# Substitutions in a minibinder against FtsI

The target was cell division protein FtsI from an unclassified Paenibacillus.

Target sequence: MTAVKLRYASIWEEGSSEASIVCCTTAGVGNAARAGQQRTTFAAYEPGTINIVLLVHGRMTAGCMVNAILTATEAKAAALADLDVKDHETGAMATGTTTDAIVLGVSGHDHYGVNHHYAGTATDLGGMIGRLVYGSVKESILSSQREERAL

Starting binder sequence: EDEDEDEDEDEENVIRFRLLPVFAIPGFPPPNLDDIGIYELVLKKDGSIKLRRQDGDDDDEEYKLIRKIILSVLGNDPDIIRRLFNFFKANQ

Computed backbone of the complex, before any changes:
């Protein structure tokens, strides 16, 4: 299939005394859109999605895991904004694609001795998540764009 | 992919997670926080990865979609696989 390598996986990792995190992302933005903007409903005329696999070695409460999804979503949107990714129908700055996915895995291992209750943007855990998602989304998009230009 | 049903008996390289998948597919139920399952990433002896759920229900459509997403991101690049497993081993 000629489109099998349209997106490049990006892997980023960061560790601290309280957790270790890996983020692996593939990002295609052909179907990029801005949350809250009026537009026609999605038509699958161009492939594209942002898939984020975020793996945390450490312990998080269920509420913390949901909080981490909020932070990851913010970082994804920030990466798109900083790369000037736009909805090609409306011209608006995009925040994601229609079919984006985030899969958060938490090992539950007690190696670090901390059970995290918060993962907001300005917490230590949330800061790590934010940096990893932002960096991996941005890198995956830039790698895909370089590959397309070389064709 | 179902065609990789071979059992390489490579259980020594397993990373275990509670997974919270966040996606929306038309006609697919949203994730249930009360049923956050335990998933295992297994490094097979041939260098590929396998995802399995600890309870072993292979017919669950949510499991199949989660598996597809994870493997589409992780399962196509030997360097990604090696870095992932090395990172978790170094931090255990």
């Amino acid at each position: 299939m000629t489109a099998v390598k349209l997106r490049y996986a990006s892997i980023w990792e960061e560790g601290s005394s309280e957790a270790s995190i890996v983020c692996c992302t593939t990002a295609g933005v052909g179907n990029a859109a801005r949350a809250g903007q009026q537009r026609t409903t999605f038509a699958a005329y161009e492939p594209g999605t942002i898939n984020i696999v975020l793996l945390v070695h450490g312990r998080m409460t269920a509420g913390c895991m949901v909080n981490a999804i909020l932070t990851a979503t913010e970082a994804k949107a920030a990466a798109l904004a900083d790369l000037d990714v736009k909805d090609h129908e409306t011209g608006a700055m995009a925040t994601g694609t229609t079919t984006d996915a985030i899969v958060l895995g938490v090992s539950g291992h007690d190696h670090y001795g901390v059970n995290h209750h918060y993962a907001g943007t300005a917490t230590d855990l949330g800061g790590m998540i934010g940096r990893l998602v932002y960096g991996s989304v941005k890198e995956s998009i830039l790698s895909s764009q370089r590959e397309e230009r070389a064709l | 992919e179902d065609e990789d049903e071979d059992e390489d008996e490579d259980e020594e390289n397993v990373i275990r997670f509670r997974l919270l998948p966040v996606f929306a597919i038309p006609g697919f139920p949203p994730p249930n926080l009360d049923d956050i399952g335990i998933y295992e990433l297994v490094l097979k002896k041939d260098g590929s990865i396998k995802l399995r759920r600890q309870d072993g229900d292979d017919d669950d459509e949510e499991y199949k979609l989660i598996r597809k997403i994870i493997l589409s991101v992780l399962g196509n690049d030997p360097d990604i696989i090696r870095r992932l497993f090395n990172f978790f081993k170094a931090n255990q």

All structures and binding effects described here were computed rather than measured, and may be mistaken.

## A24Q

For A24Q, predicted binding to the target was higher. Binder Ala24, in a loop, had made no steady contact, whereas Gln24 lay against target Asp100 and formed a backbone hydrogen bond with it. Binder Ile25 and Pro26 also reached target Pro47 and Ala43, so a better-seated loop may have outweighed contacts lost elsewhere. This mutant became the parent.

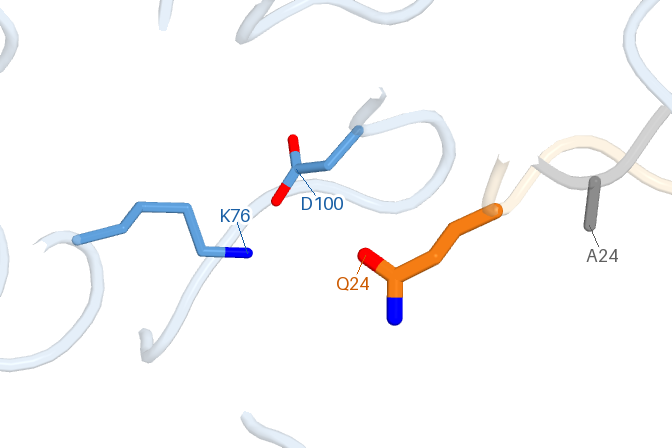
A24Q near target Lys76 and Asp100, with the old side chain gray, the new one orange and target residues blue. In every panel, a dashed line is a polar contact in that particular model; the text follows the consensus of the predictions, so the two can differ.

## L33K

With L33K in place, the modelled target was engaged less well than by the parent. The binder's loop residue Leu33 had rested on target Val66, but lysine found no steady partner, and binder Val22 and Phe23 lost their contacts too. A charged side chain probably suited this nonpolar spot poorly. Leu33 was kept.

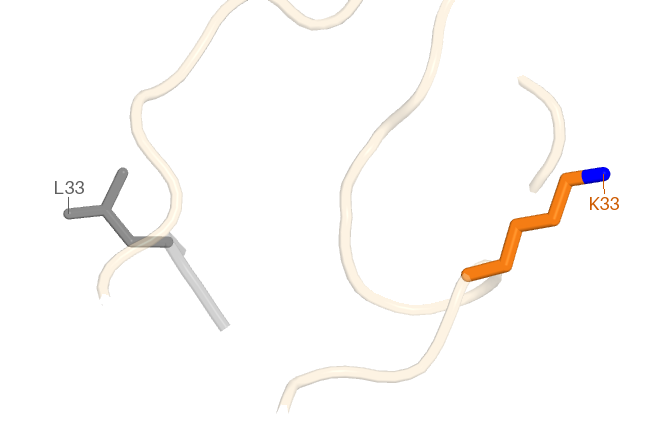
L33K, with the old binder laid onto the new pose and no target residue close enough to draw.

## V73A

When V73A was applied, computed binding stayed about flat. In the binder's second helix, alanine gave up valine's side-chain contacts with target Thr25, Thr26 and Asn51, but still touched Cys24 and Val53 and gained a backbone hydrogen bond to Thr26. That bond may have offset the lost bulk. The parent was unchanged.

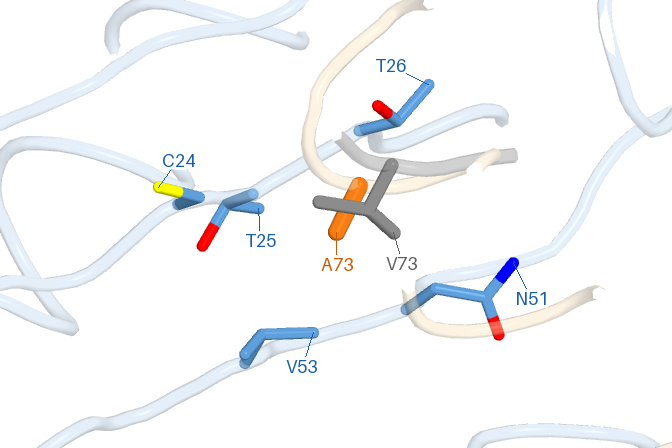
V73A beside target Cys24, Thr25, Thr26, Asn51 and Val53.

## L19K + L20Y + V22Y

The complex with the L19K + L20Y + V22Y mutant was predicted to be far weaker than the parent's. All three positions lay in the binder's first strand, which paired with a target strand. Lys19 only grazed target Val103, where leucine had packed. Tyr20 kept its backbone bond to target Leu104 and spread from Met65 onto Ala62 and Val66, but Tyr22 lost valine's contact with target Ile69 and its backbone bond to Ile102. Added charge and bulk probably disturbed the pairing, though no single substitution could be blamed. None was kept.

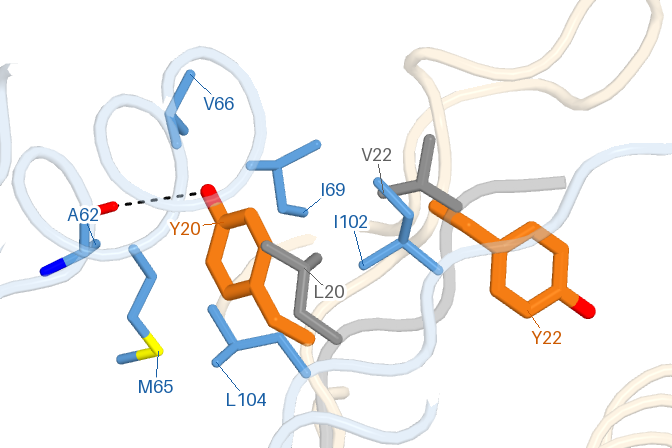
L20Y and V22Y among target Ala62, Met65, Val66, Ile69, Ile102 and Leu104.

## I70N

Applied to the parent, I70N strongly disfavored predicted binding. Ile70, in the binder's second helix, had leaned on target Val103, and the mutant could not be placed reliably on the target. A polar amide was presumably a poor replacement in this hydrophobic setting, and isoleucine stayed.

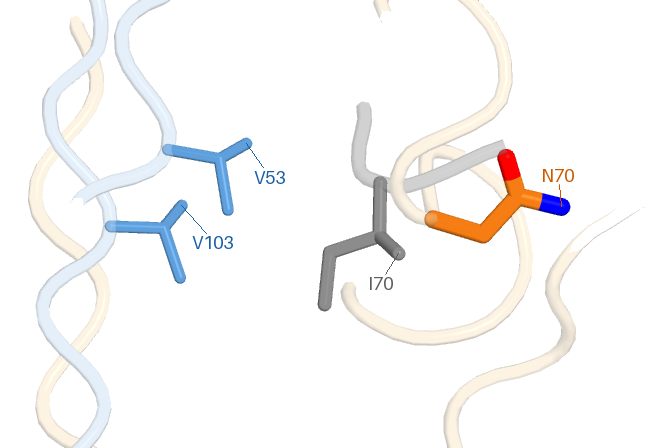
I70N near target Val53 and Val103, with the mutant laid onto the earlier design's pose.

## I70K + F87Q + F88L

For I70K + F87Q + F88L, predicted binding was far lower, and again no dependable binding arrangement emerged. Besides putting a charge at binder position 70, the mutant removed aromatic rings from the third helix: Phe87 had covered target Glu13 and Ser20 to Val22, and Phe88 had met target Val22, Leu55 and His57. Any of these changes could have been responsible, and all were discarded.

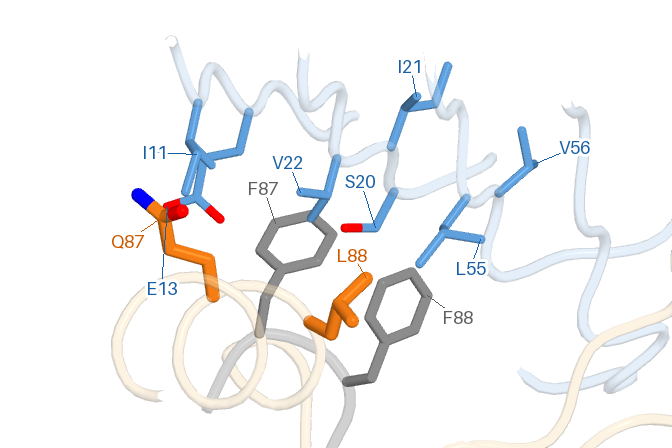
F87Q and F88L near target Ile11, Glu13, Ser20, Ile21, Val22, Leu55 and Val56.

## D35G + I69T + S72D

With D35G + I69T + S72D in place, the modelled target was engaged far better than by the parent. Binder loop position 35 made no steady contact before or after. In the second helix, Thr69 retained isoleucine's contact with target Asn51 but not Pro47, and Asp72, like the serine before it, only skimmed the surface.

Elsewhere, binder Phe17, Leu41 and Phe87 gained contacts with target Val56, Leu55 and Glu14, respectively, while Ile25 and Pro26 left target Pro47 and Ala43. The binder may have settled differently, but the local contacts did not explain the gain or single out a substitution. This mutant became the parent.

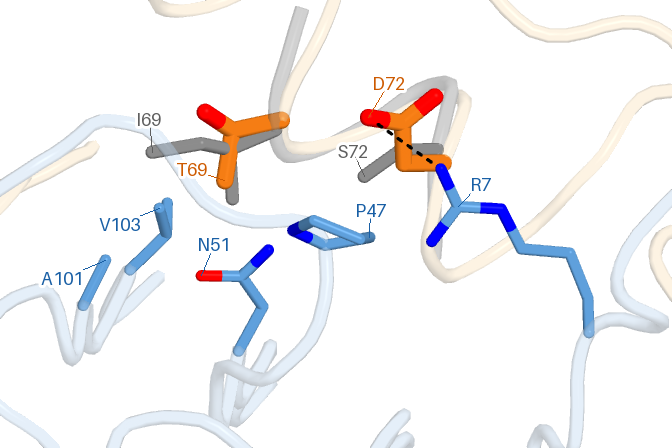
I69T and S72D with target Arg7, Pro47, Asn51, Ala101 and Val103.

## D77N

When D77N was applied, computed binding fell sharply. Asp77, in a binder loop, had no steady target contact, and the uncharged asparagine merely brushed target Ala9. Binder Phe17 and Leu41 lost their recently gained contacts while others formed, but these shifts did not account for so large a fall. Asp77 was retained.

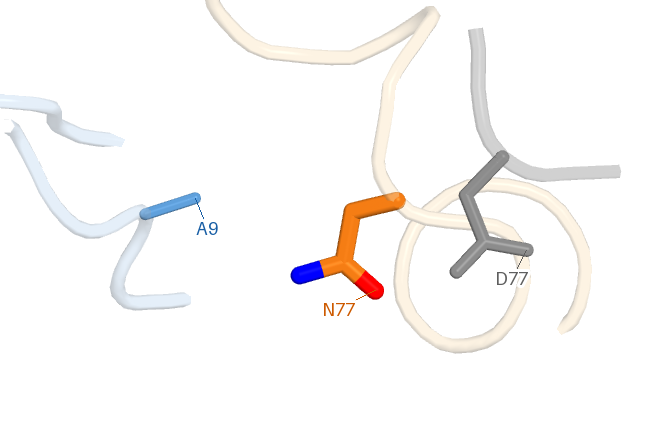
D77N near target Ala9, with the old binder laid onto the new pose.

## F17I

The complex with the F17I mutant was predicted to be less tight than the parent's. In the binder's first strand, isoleucine preserved the contacts with target Leu55 and Gly105 to Ser107, but no longer reached Val56. The broader phenylalanine ring probably covered this surface better, and it was kept.

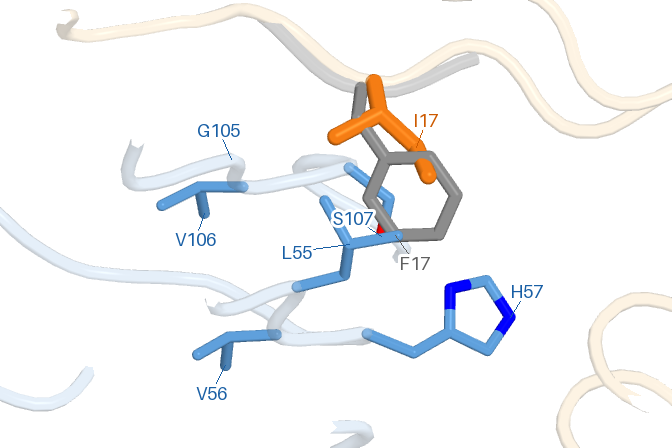
F17I beside target Leu55, Val56, His57, Gly105, Val106 and Ser107.

## I25K + I70V + V73A

Applied to the parent, I25K + I70V + V73A disfavored predicted binding. In the binder loop, Lys25 touched target Thr99 as isoleucine had. Val70 settled against target Val53, which Ile70 had only grazed in this parent, while Ala73 lost target Cys24 and Thr25 but gained a backbone bond to Thr26. Since V73A had been neutral in the previous parent, the other substitutions were likelier causes, although neither was isolated. The parent stood.

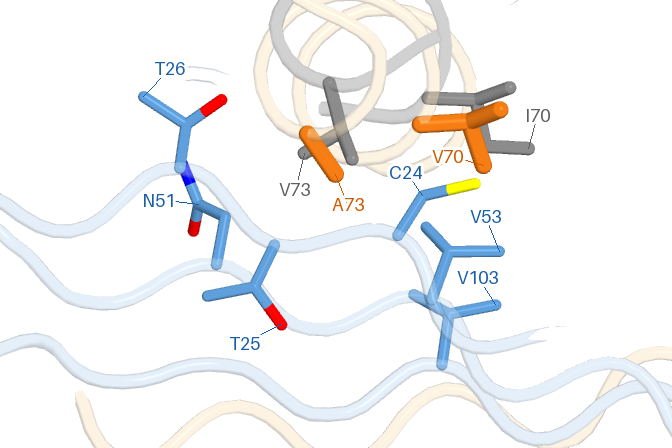
V73A and I70V with target Cys24, Thr25, Thr26, Asn51, Val53 and Val103.

## I80V + L84P + N91S

For I80V + L84P + N91S, predicted binding was far lower. Along the binder's third helix, position 80 moved from the edge of target Ile11 onto Val22, and Pro84 added target Ser20 and Leu55 to leucine's Val22 contact. However, Ser91 lost asparagine's hydrogen bond to target Tyr112, and binder Phe88 and Gln92 lost contacts as well. Proline lacks the amide hydrogen that a helix needs, so distortion was a plausible but unproven cause. The mutant was dropped.

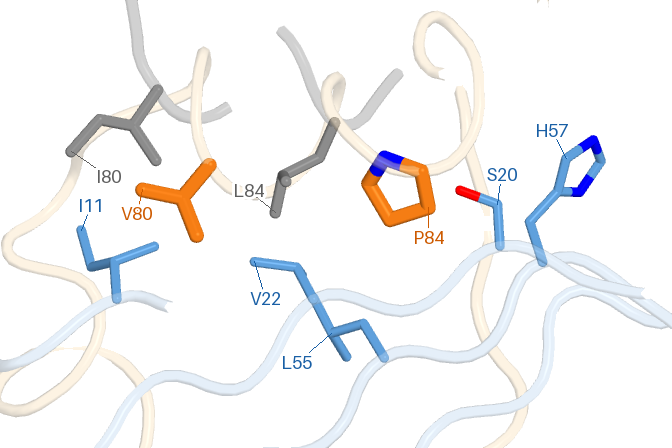
L84P and I80V near target Ile11, Ser20, Val22, Leu55 and His57, with the old binder laid onto the new pose.

## V73A + L74M + D77N

With V73A + L74M + D77N in place, the modelled target was engaged about as well as by the parent. Binder Ala73 again traded packing for a backbone bond to target Thr26, Met74 took over leucine's contact with target Cys24, and Asn77 had no steady partner. Because D77N alone had been so costly, its effect evidently depended on its neighbors, in a way the contacts left unexplained. The parent was retained.

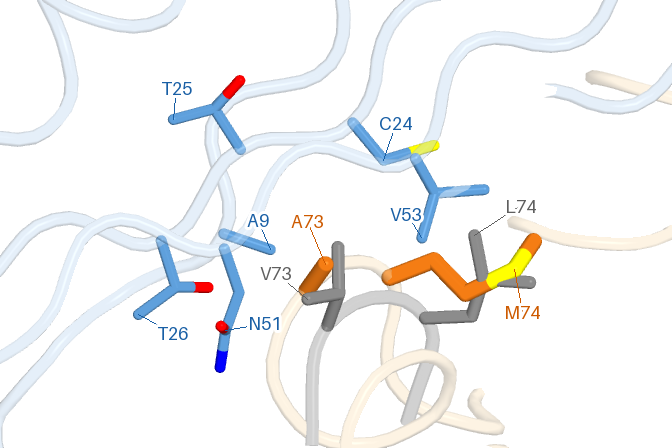
V73A and L74M with target Ala9, Cys24, Thr25, Thr26, Asn51 and Val53.

## L74M

When L74M was applied alone, computed binding stayed about level. From the binder's second helix, methionine extended beyond target Cys24 to Val53 and Leu55. Either hydrophobic side chain seemed adequate, the extra reach bringing no evident benefit, and Leu74 remained.

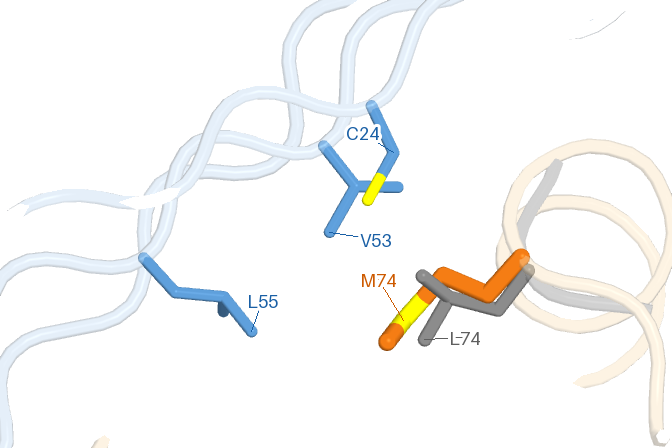
L74M beside target Cys24, Val53 and Leu55.

## K68S

The complex with the K68S mutant was predicted to be about as tight as the parent's. Neither lysine nor serine at this position in the binder's second helix made steady target contact, which probably explained the indifference. Lys68 was left in place.

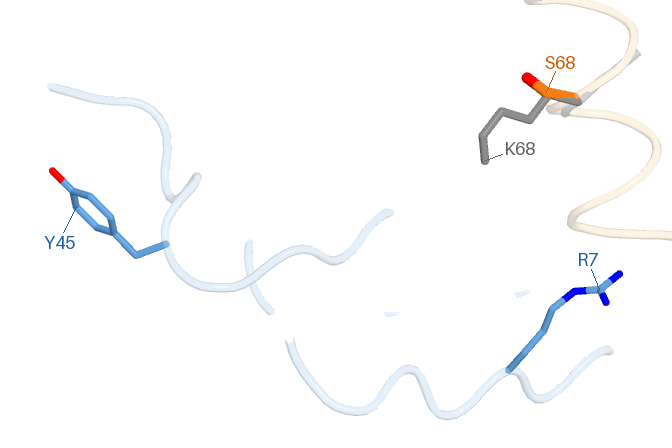
K68S near target Arg7 and Tyr45.

## L74E + R83A + N91M

Applied to the parent, L74E + R83A + N91M strongly disfavored predicted binding. Binder Glu74 lost leucine's contact with target Cys24. In the third helix, Ala83 touched target Ile11 but gave up arginine's salt bridge to Glu13, and Met91 exchanged the bond to target Tyr112 for contacts with Ser20 and His57. A carboxylate beside a nonpolar patch and a broken ion pair were both plausible costs, which this mutant could not separate. It was not carried forward.

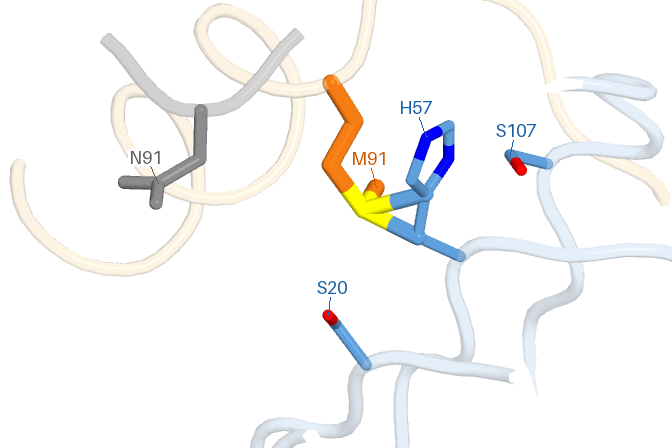
N91M near target Ser20, His57 and Ser107, with the old binder laid onto the new pose.

## F87L

For F87L, predicted binding was far lower. From the binder's third helix, Phe87 had spanned target Glu13, Glu14, Ser20 and Val22, whereas leucine reached only Ser20. The flat ring was probably needed to cover these neighboring strands, and it was retained.

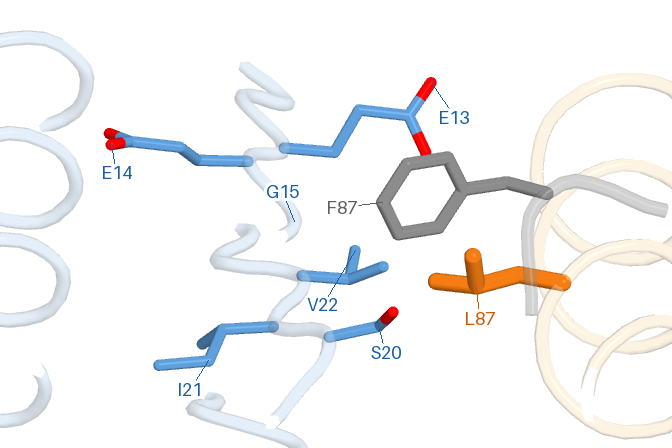
F87L among target Glu13, Glu14, Gly15, Ser20, Ile21 and Val22.

## The resulting design

The best design carried A24Q + D35G + I69T + S72D. It was predicted to bind far better than the starting binder, with a confidently modelled interface.

Final binder sequence: EDEDEDEDEDEENVIRFRLLPVFQIPGFPPPNLDGIGIYELVLKKDGSIKLRRQDGDDDDEEYKLIRKTILDVLGNDPDIIRRLFNFFKANQ

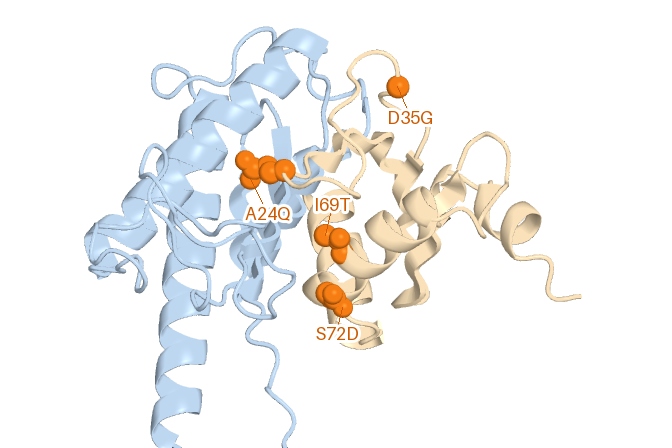
The whole final complex, with the target pale blue, the binder pale orange and side chains that differ from the start as orange spheres.

## What the predictions favored against FtsI

The predictions favored a binder strand paired with target Ile102, Leu104 and Val106 through the backbones of binder Val22, Leu20 and Arg18. This strand did best with an aromatic ring at position 17 and aliphatic side chains at 19, 20 and 22. In the binder's loops, glutamine was preferred to alanine at 24, and leucine to lysine at 33, facing target Val66.

The binder's helices were best served by hydrophobic residues at 70 and 74 and by Phe87 across the target's strands, accompanied by Phe88 and the salt bridge from Arg83 to target Glu13, although those last two were never changed alone. Gly35, Thr69 and Asp72 were favored as a set, while Ser68, Ala73 and Met74 were each tolerated.

The changes to avoid were polar or charged groups on the nonpolar contacts, smaller replacements for Phe17 or Phe87, and D77N on its own. Tyrosines in the paired strand and proline in the third helix were also suspect, though seen only alongside other substitutions.